The target is a bacterial papain-family cysteine protease, possibly one domain of a larger protein: MAQHLNQMKGCLASGYPFIIGFAVYESFESKKVAETGHAPMPAHAEKMLGGHCVLVVGYDDAHQRFILRNSWGVAWGMEGYFTLPYGYLMDPNLSSDFWTIRLVAA

The starting binder is an antibody Fv, with residues numbered sequentially along each chain: VH: QVQLVQSGAEVKETGESLNISCKVSGNSDSISITSWVRQMPGNGLEWMGRILPGISVTNYRPSFQGHVTISADKSTSTAYLQWRSLKASDTAMYYCARREYSYDDDDDEPLLKMIWGQGTMVTVSS VL: EIVMTQSPLTLPVTPGAPASISCRSSQSLVAGNGVIGLDWYLQKPGQSPQLLIYLLSNRASGVPDRFSGSGSGTDFTLKISRVEAEDVGVYYCMQRFEAPDFGQGTRLEIK

A model of the two together, with the target as the first chain:
């Protein structure tokens, strides 16, 4: 767990964003998340609504959250960005398909 | 009590460089976005660009792209607006504005807070 | 570029009377998830701007409930139910897309 977290943070600190798929639950589509961009861990009884593919671009250690870019426009969230708790990306039931963006034209 | 304190007024000549600053003071532990807004004398507000310091992403209005640089120093909680070569049309008031996004609603505080600096007057003579 | 057109440009009001400011956008401000990206700002004389309303109808911190925002699509309205002397200043609408655009401003004056 801690080694995976440090590897993700190390990748971001080196300037390499990465793609994830994450499980979208009811709380993610709340008005509060649309206004602030801060998504909670899903509560025990929430229904899963589907999967969503997003770019992880940074982290905030003070609040233990990753920073991600959404594709739902700049009026959503934090001018198009949002945050997930570290636990969201460390739980294989909530996130998967981690993929670094290394542009071949680099 | 979070406040934005901008650097003082500037009187410059065309072709000179300039760096003005916007420092966050007080307690803030929320993720934020800092924007720069220009107000030319007698005119309305014009968004110039923004920075998200946690990820070092900047976006500019196309008309300012290449003319100004927006940056931030996380260790001093300071954002900057920089010109390499000033024009007379750069004479204006410049505001920084910080948008904070609350993580927690345990208090009766609003989820979104927005704070403006006091402004920096820049006068450029030719 | 989204053109933001406000009316009226000058609005003289008697204290205690209601006021209404119109803002029209050249394109829809409805984002793909239904969020409406329209904010309102007030710049009081000699002061920095301050946020009044965000995302169509949400009041910012410290904004009295006499201020309300509404609208749909491309037509938006800021209402003040009872104008007070402290409400004097220039009101701006702003669209919240990649390069935000402000309206030209509405100067509210007490008669």

The site spans a helical stretch from Glu29 to Thr36, strand residues including Val57, Asp60, Arg65, Ile67 and Tyr81, and loops carrying His38, His63 and Trp72 through Glu79. The heavy chain mainly faces the strands, both histidines, Met78 and Glu79, while the light chain meets the helical stretch and the loop around Ala75. All structures and binding outcomes here come from computation, and none has been measured.

What happens when the starting design takes heavy-chain I33Y and R50L together?

Prediction: affinity decreases. Originally, heavy-chain Ile33 rests against the target's Met78 and Glu79, and Arg50 forms a salt bridge with Glu79. The mutant cannot be placed reliably on the target. Added bulk and a lost charge pair are both plausible causes, and this step cannot separate them.

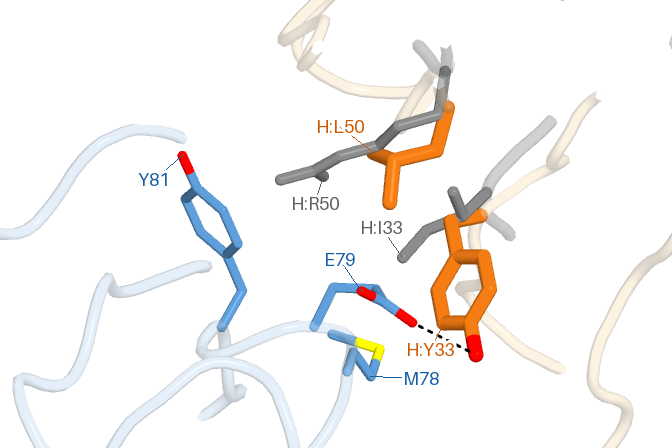
Heavy-chain I33Y and R50L beside Met78, Glu79 and Tyr81, with old side chains in gray, new ones in orange and target residues in blue. These views use one predicted model apiece and draw its polar contacts as dashes; the text goes by what most predictions agree on, which may be fewer bonds.

How does heavy-chain L52F, in CDR-H2, affect binding?

Prediction: affinity increases. Leucine touches only the target's Tyr81, whereas phenylalanine also reaches Ile67 and Met78. The broader ring probably covers this hydrophobic patch more fully. L52F is carried forward in the best design so far.

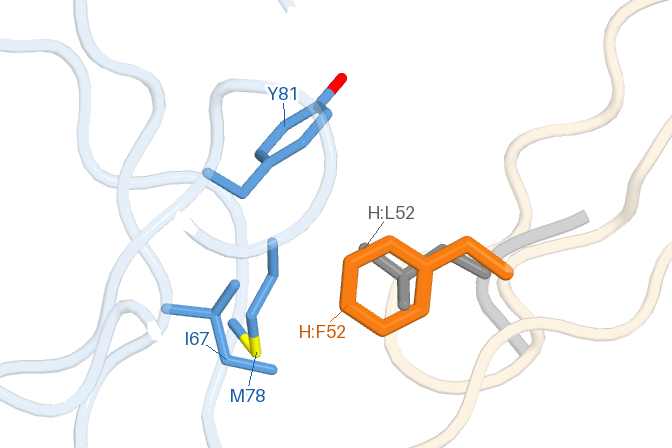
Heavy-chain L52F with the target's Ile67, Met78 and Tyr81.

What about heavy-chain R50K combined with light-chain N33P?

Prediction: affinity decreases. Lysine preserves the salt bridge to the target's Glu79 but loses arginine's packing there. Light-chain Asn33, which now hydrogen-bonds to the backbone of Glu29, gives way to a proline with no lasting contact. Neighboring Gly32 also loses its backbone hydrogen bond to the target's Trp72. Either mutation could be responsible.

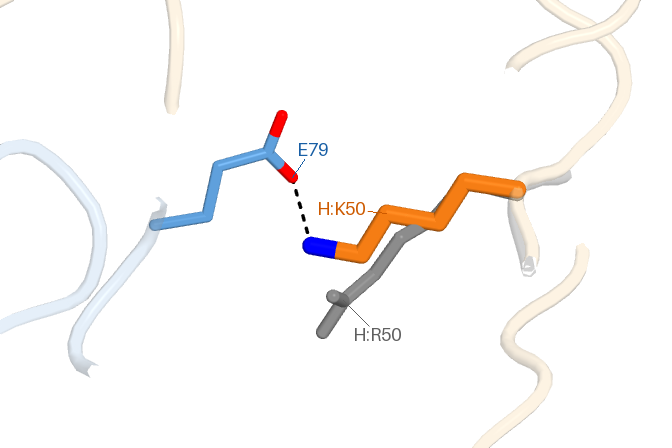
Heavy-chain R50K with the target's Glu79.

Suppose the heavy chain takes I55L and Y101F. What follows?

Prediction: affinity decreases sharply. Beforehand, heavy-chain Ile55 nestles against the target's Val57, Ile67 and Tyr81, while Tyr101 lies against Thr36, His38 and Met78 and makes a backbone hydrogen bond to His38. Moving a branch point and removing a hydroxyl seem mild, yet no trustworthy bound arrangement emerges to show which matters.

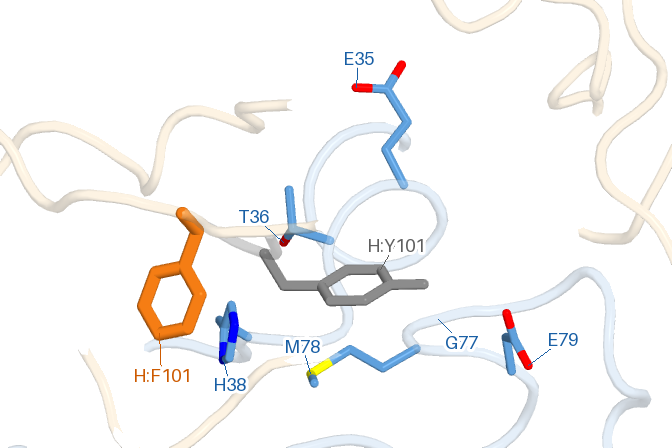
Heavy-chain Y101F amid target residues including Thr36, His38 and Met78.

How does the pair of heavy-chain mutations I33N and V57M fare?

Prediction: there is a large decrease in affinity, and the modelled binding position is uncertain. Heavy-chain Ile33 normally lies against the target's Met78 and Glu79, while heavy-chain Val57 only grazes Tyr81. Polar asparagine may suit Met78 poorly, or the longer methionine may crowd the interface.

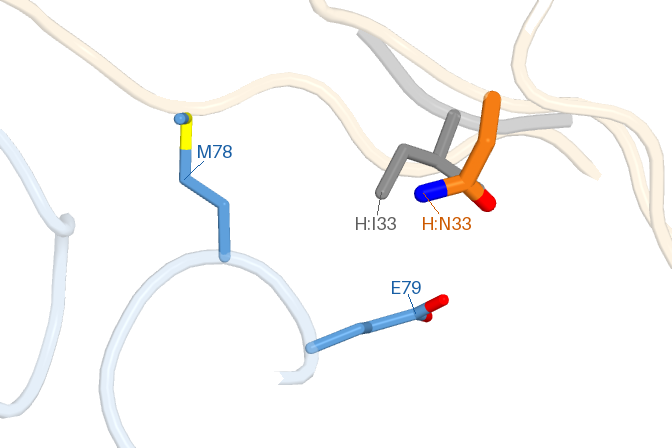
Heavy-chain I33N with the target's Met78 and Glu79.

What does light-chain N33R do in CDR-L1?

Prediction: affinity increases. Asparagine's hydrogen bond to the backbone of the target's Glu29 is replaced by a salt bridge with its side chain, and arginine also lies against Trp72 and Trp76. A long, positive side chain seems well matched to an acid flanked by aromatic rings. N33R joins L52F in the best design so far.

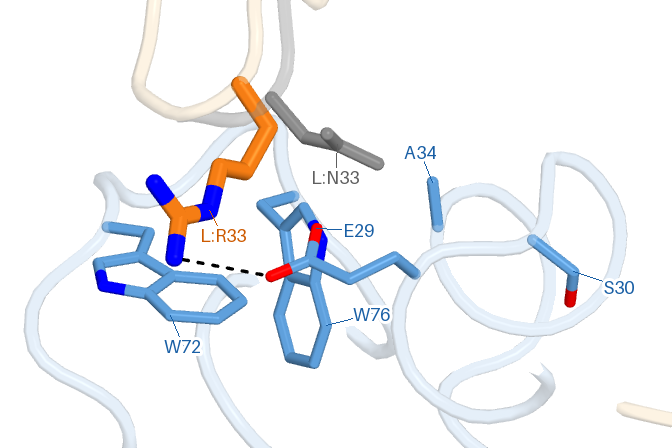
Light-chain N33R among target residues including Glu29, Trp72 and Trp76.

And heavy-chain S102D, in CDR-H3?

Prediction: affinity decreases. Serine brushes the target's Thr36 and His38, and aspartate brushes only His38. Elsewhere, light-chain Arg96 gains contact with Ala75, while heavy-chain Asp29 loses its backbone hydrogen bond to His63. The slight local change explains little, so the cost may be indirect.

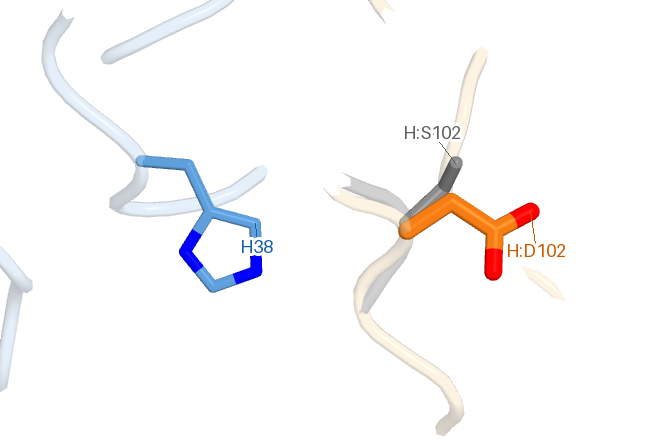
Heavy-chain S102D with the target's His38.

What is the effect of light-chain G32S?

Prediction: affinity is about the same. Glycine's backbone hydrogen bond to the backbone of the target's Trp72 gives way to serine packing against that residue, and light-chain Arg33 loses touch with Trp76. The exchange appears roughly even, and glycine stays.

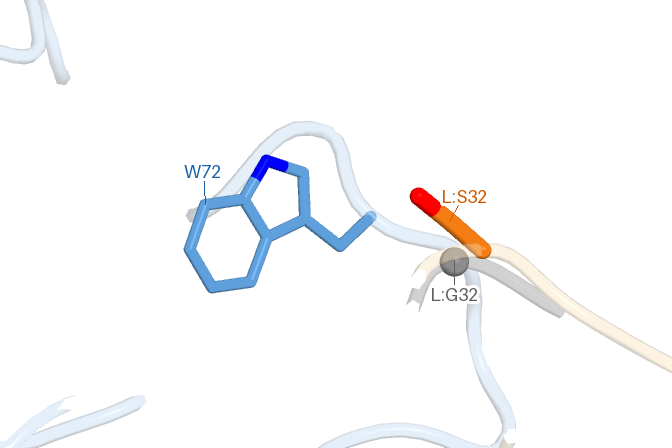
Light-chain G32S with the target's Trp72.

How does binding respond to light-chain L55P, in CDR-L2?

Prediction: affinity hardly changes. Proline sits against the target's Glu35, as leucine does, although light-chain Tyr54 loses both its hydrogen bond and its packing there. Those contacts apparently contribute little. Leucine is retained.

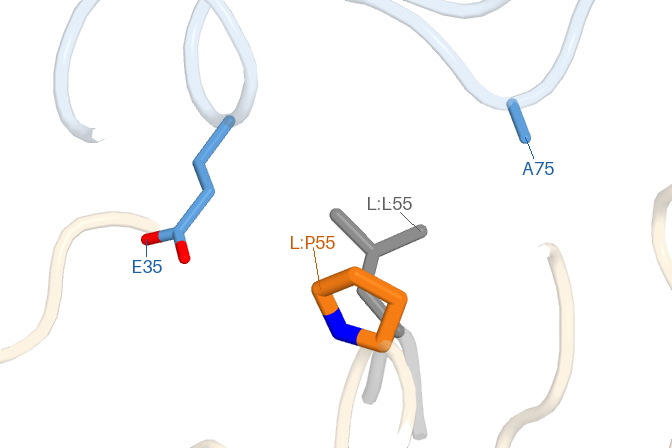
Light-chain L55P with the target's Glu35 and Ala75.

Where does light-chain R33Y take the design?

Prediction: affinity decreases. Tyrosine hydrogen-bonds to the target's Glu29 and contacts Glu29 and Trp72, but gives up the salt bridge and Trp76. Light-chain Tyr54 also loses its hydrogen bond to Glu35. Since the Trp76 and Glu35 contacts each disappear harmlessly in earlier steps, the missing charge is the likeliest cause.

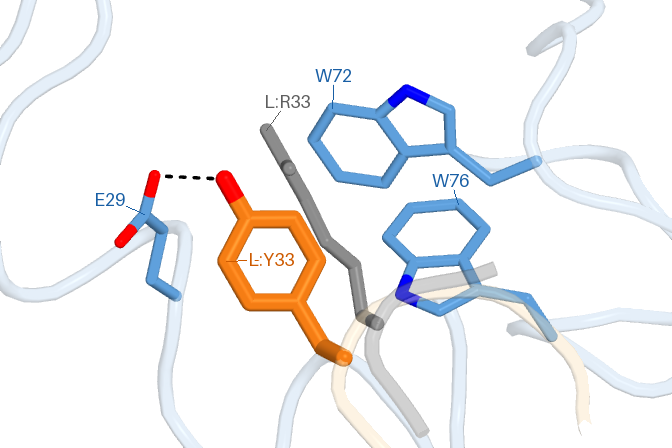
Light-chain R33Y with the target's Glu29, Trp72 and Trp76.

What comes of heavy-chain F52W?

Prediction: affinity decreases steeply. Phenylalanine at this stage contacts the target's Ile67 and Tyr81, and tryptophan adds Met78, but other heavy-chain residues suffer. Ile31 leaves Met78, and Asp29 and Tyr101 lose their backbone hydrogen bonds to His63 and His38. Asp29 also ends up near the target's similarly charged Asp60. The larger ring probably pushes the surrounding loops out of register.

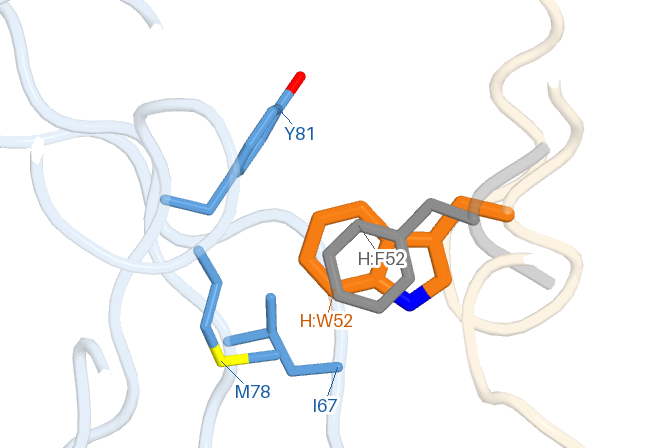
Heavy-chain F52W with the target's Ile67, Met78 and Tyr81.

What if heavy-chain D29S is paired with light-chain G32D?

Prediction: affinity decreases. Heavy-chain Asp29 touches the target's His63 and makes a backbone hydrogen bond to it, whereas serine scarcely reaches it. Light-chain Asp32 trades glycine's hydrogen bond for packing on Trp72, and heavy-chain Tyr101 loses its bond to His38. Serine makes the same Trp72 trade harmlessly, so the lost histidine contacts or the new negative charge are better suspects.

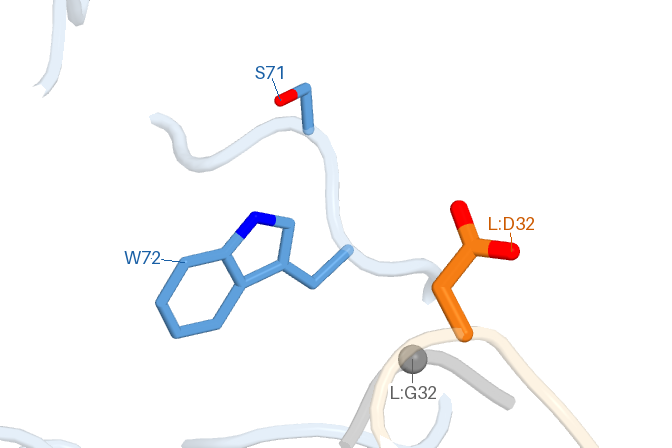
Light-chain G32D with the target's Ser71 and Trp72.

How do heavy-chain F52K and light-chain A31Y perform together?

Prediction: affinity decreases. Lysine keeps the target's Tyr81 but loses Ile67. Heavy-chain Asp29 lets go of His63, and Arg50 no longer packs against Glu79. On the light chain, alanine's glancing contacts with Trp72 and Ala75 become tyrosine packing against Val74 and Ala75, while Arg33 gains Ala34 and a hydrogen bond to the Ala75 backbone, and Phe97 gains Val74. A charge on the hydrophobic patch may outweigh these gains, though neither mutation is tested alone.

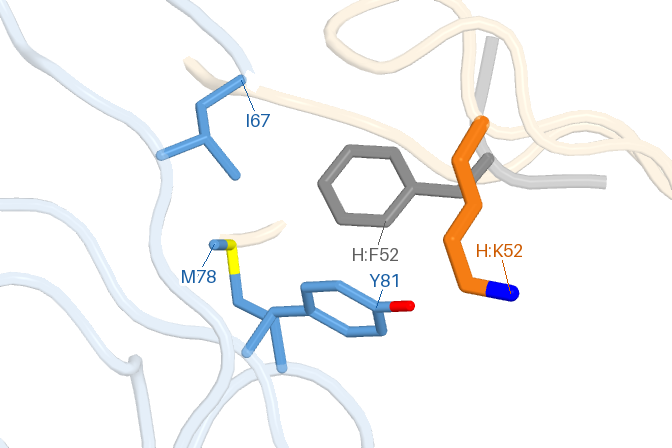
Heavy-chain F52K with the target's Ile67, Met78 and Tyr81.

What results from heavy-chain I31F with light-chain F97K?

Prediction: affinity increases. Heavy-chain Ile31 contacts the target's Ile67 and Met78, and phenylalanine extends this to His38, Asp60, His63, Arg65 and Thr83. Light-chain Phe97 has no persistent contact here, and lysine only skims Val74. Heavy-chain Asp29, Arg50 and Tyr101 shed some packing, against His63, Glu79 and His38 respectively. The ring filling available space is a plausible explanation, but the gain belongs to the pair. Both enter the best design so far.

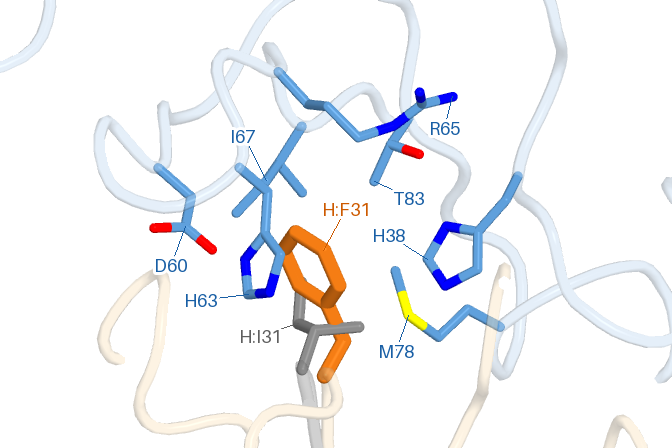
Heavy-chain I31F with the target's His38, Asp60, His63, Arg65, Ile67, Met78 and Thr83.

What does light-chain G32S do in this new background?

Prediction: affinity is essentially unchanged. Serine again replaces the backbone hydrogen bond to the target's Trp72 with packing. Light-chain Arg33 loses Trp76 while Val35 picks it up, which suggests another even exchange. Glycine remains.

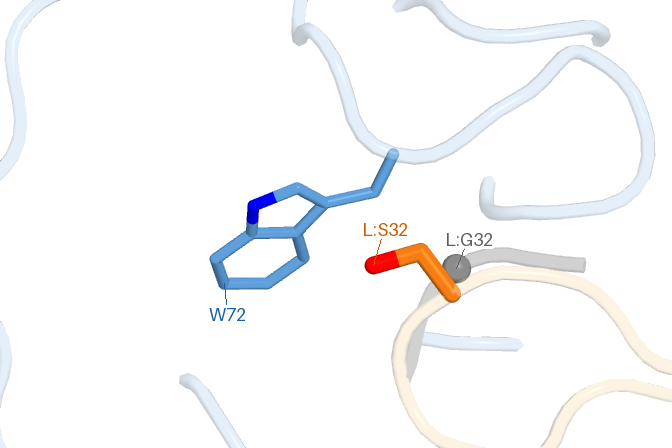
Light-chain G32S beside the target's Trp72.

The best design overall carries heavy-chain I31F and L52F with light-chain N33R and F97K. Its interface is modelled with confidence, and its predicted affinity is far higher than at the start: VH: QVQLVQSGAEVKETGESLNISCKVSGNSDSFSITSWVRQMPGNGLEWMGRIFPGISVTNYRPSFQGHVTISADKSTSTAYLQWRSLKASDTAMYYCARREYSYDDDDDEPLLKMIWGQGTMVTVSS VL: EIVMTQSPLTLPVTPGAPASISCRSSQSLVAGRGVIGLDWYLQKPGQSPQLLIYLLSNRASGVPDRFSGSGSGTDFTLKISRVEAEDVGVYYCMQRKEAPDFGQGTRLEIK

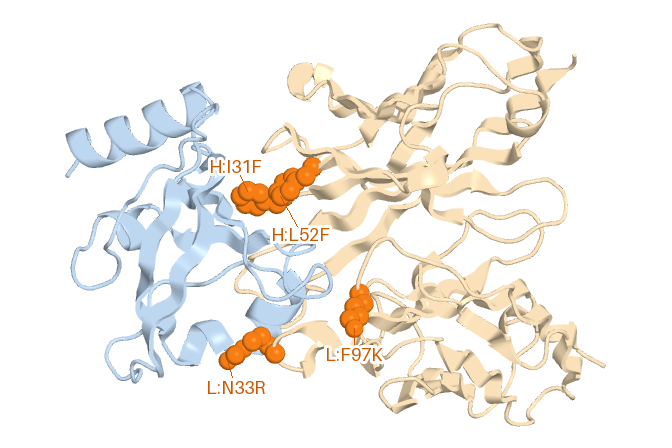
The final complex, with the target in pale blue, the binder in pale orange and side chains that differ from the start as orange spheres.

What, then, does this target want? The predictions favor hydrophobic coverage around its Ile67, Met78 and Tyr81, with phenylalanine at heavy-chain 52 and probably at 31, flanked by Ile33 and Ile55. They favor positive partners for its glutamates: light-chain Arg33 for Glu29, and heavy-chain Arg50, joined in the final model by Arg99, for Glu79. They also favor preserving the backbone hydrogen bonds from heavy-chain Asp29 to His63 and Tyr101 to His38, whose loss repeatedly accompanies lower predicted affinity. Light-chain 32 tolerates serine and light-chain 55 tolerates proline, without gain.

The predictions argue against tryptophan at heavy-chain 52, aspartate at heavy-chain 102 and tyrosine in place of light-chain Arg33. Lysine at heavy-chain 52 and substitutions at heavy-chain 29, 33, 50, 55 and 101 also deserve caution, although that evidence comes only from paired mutations.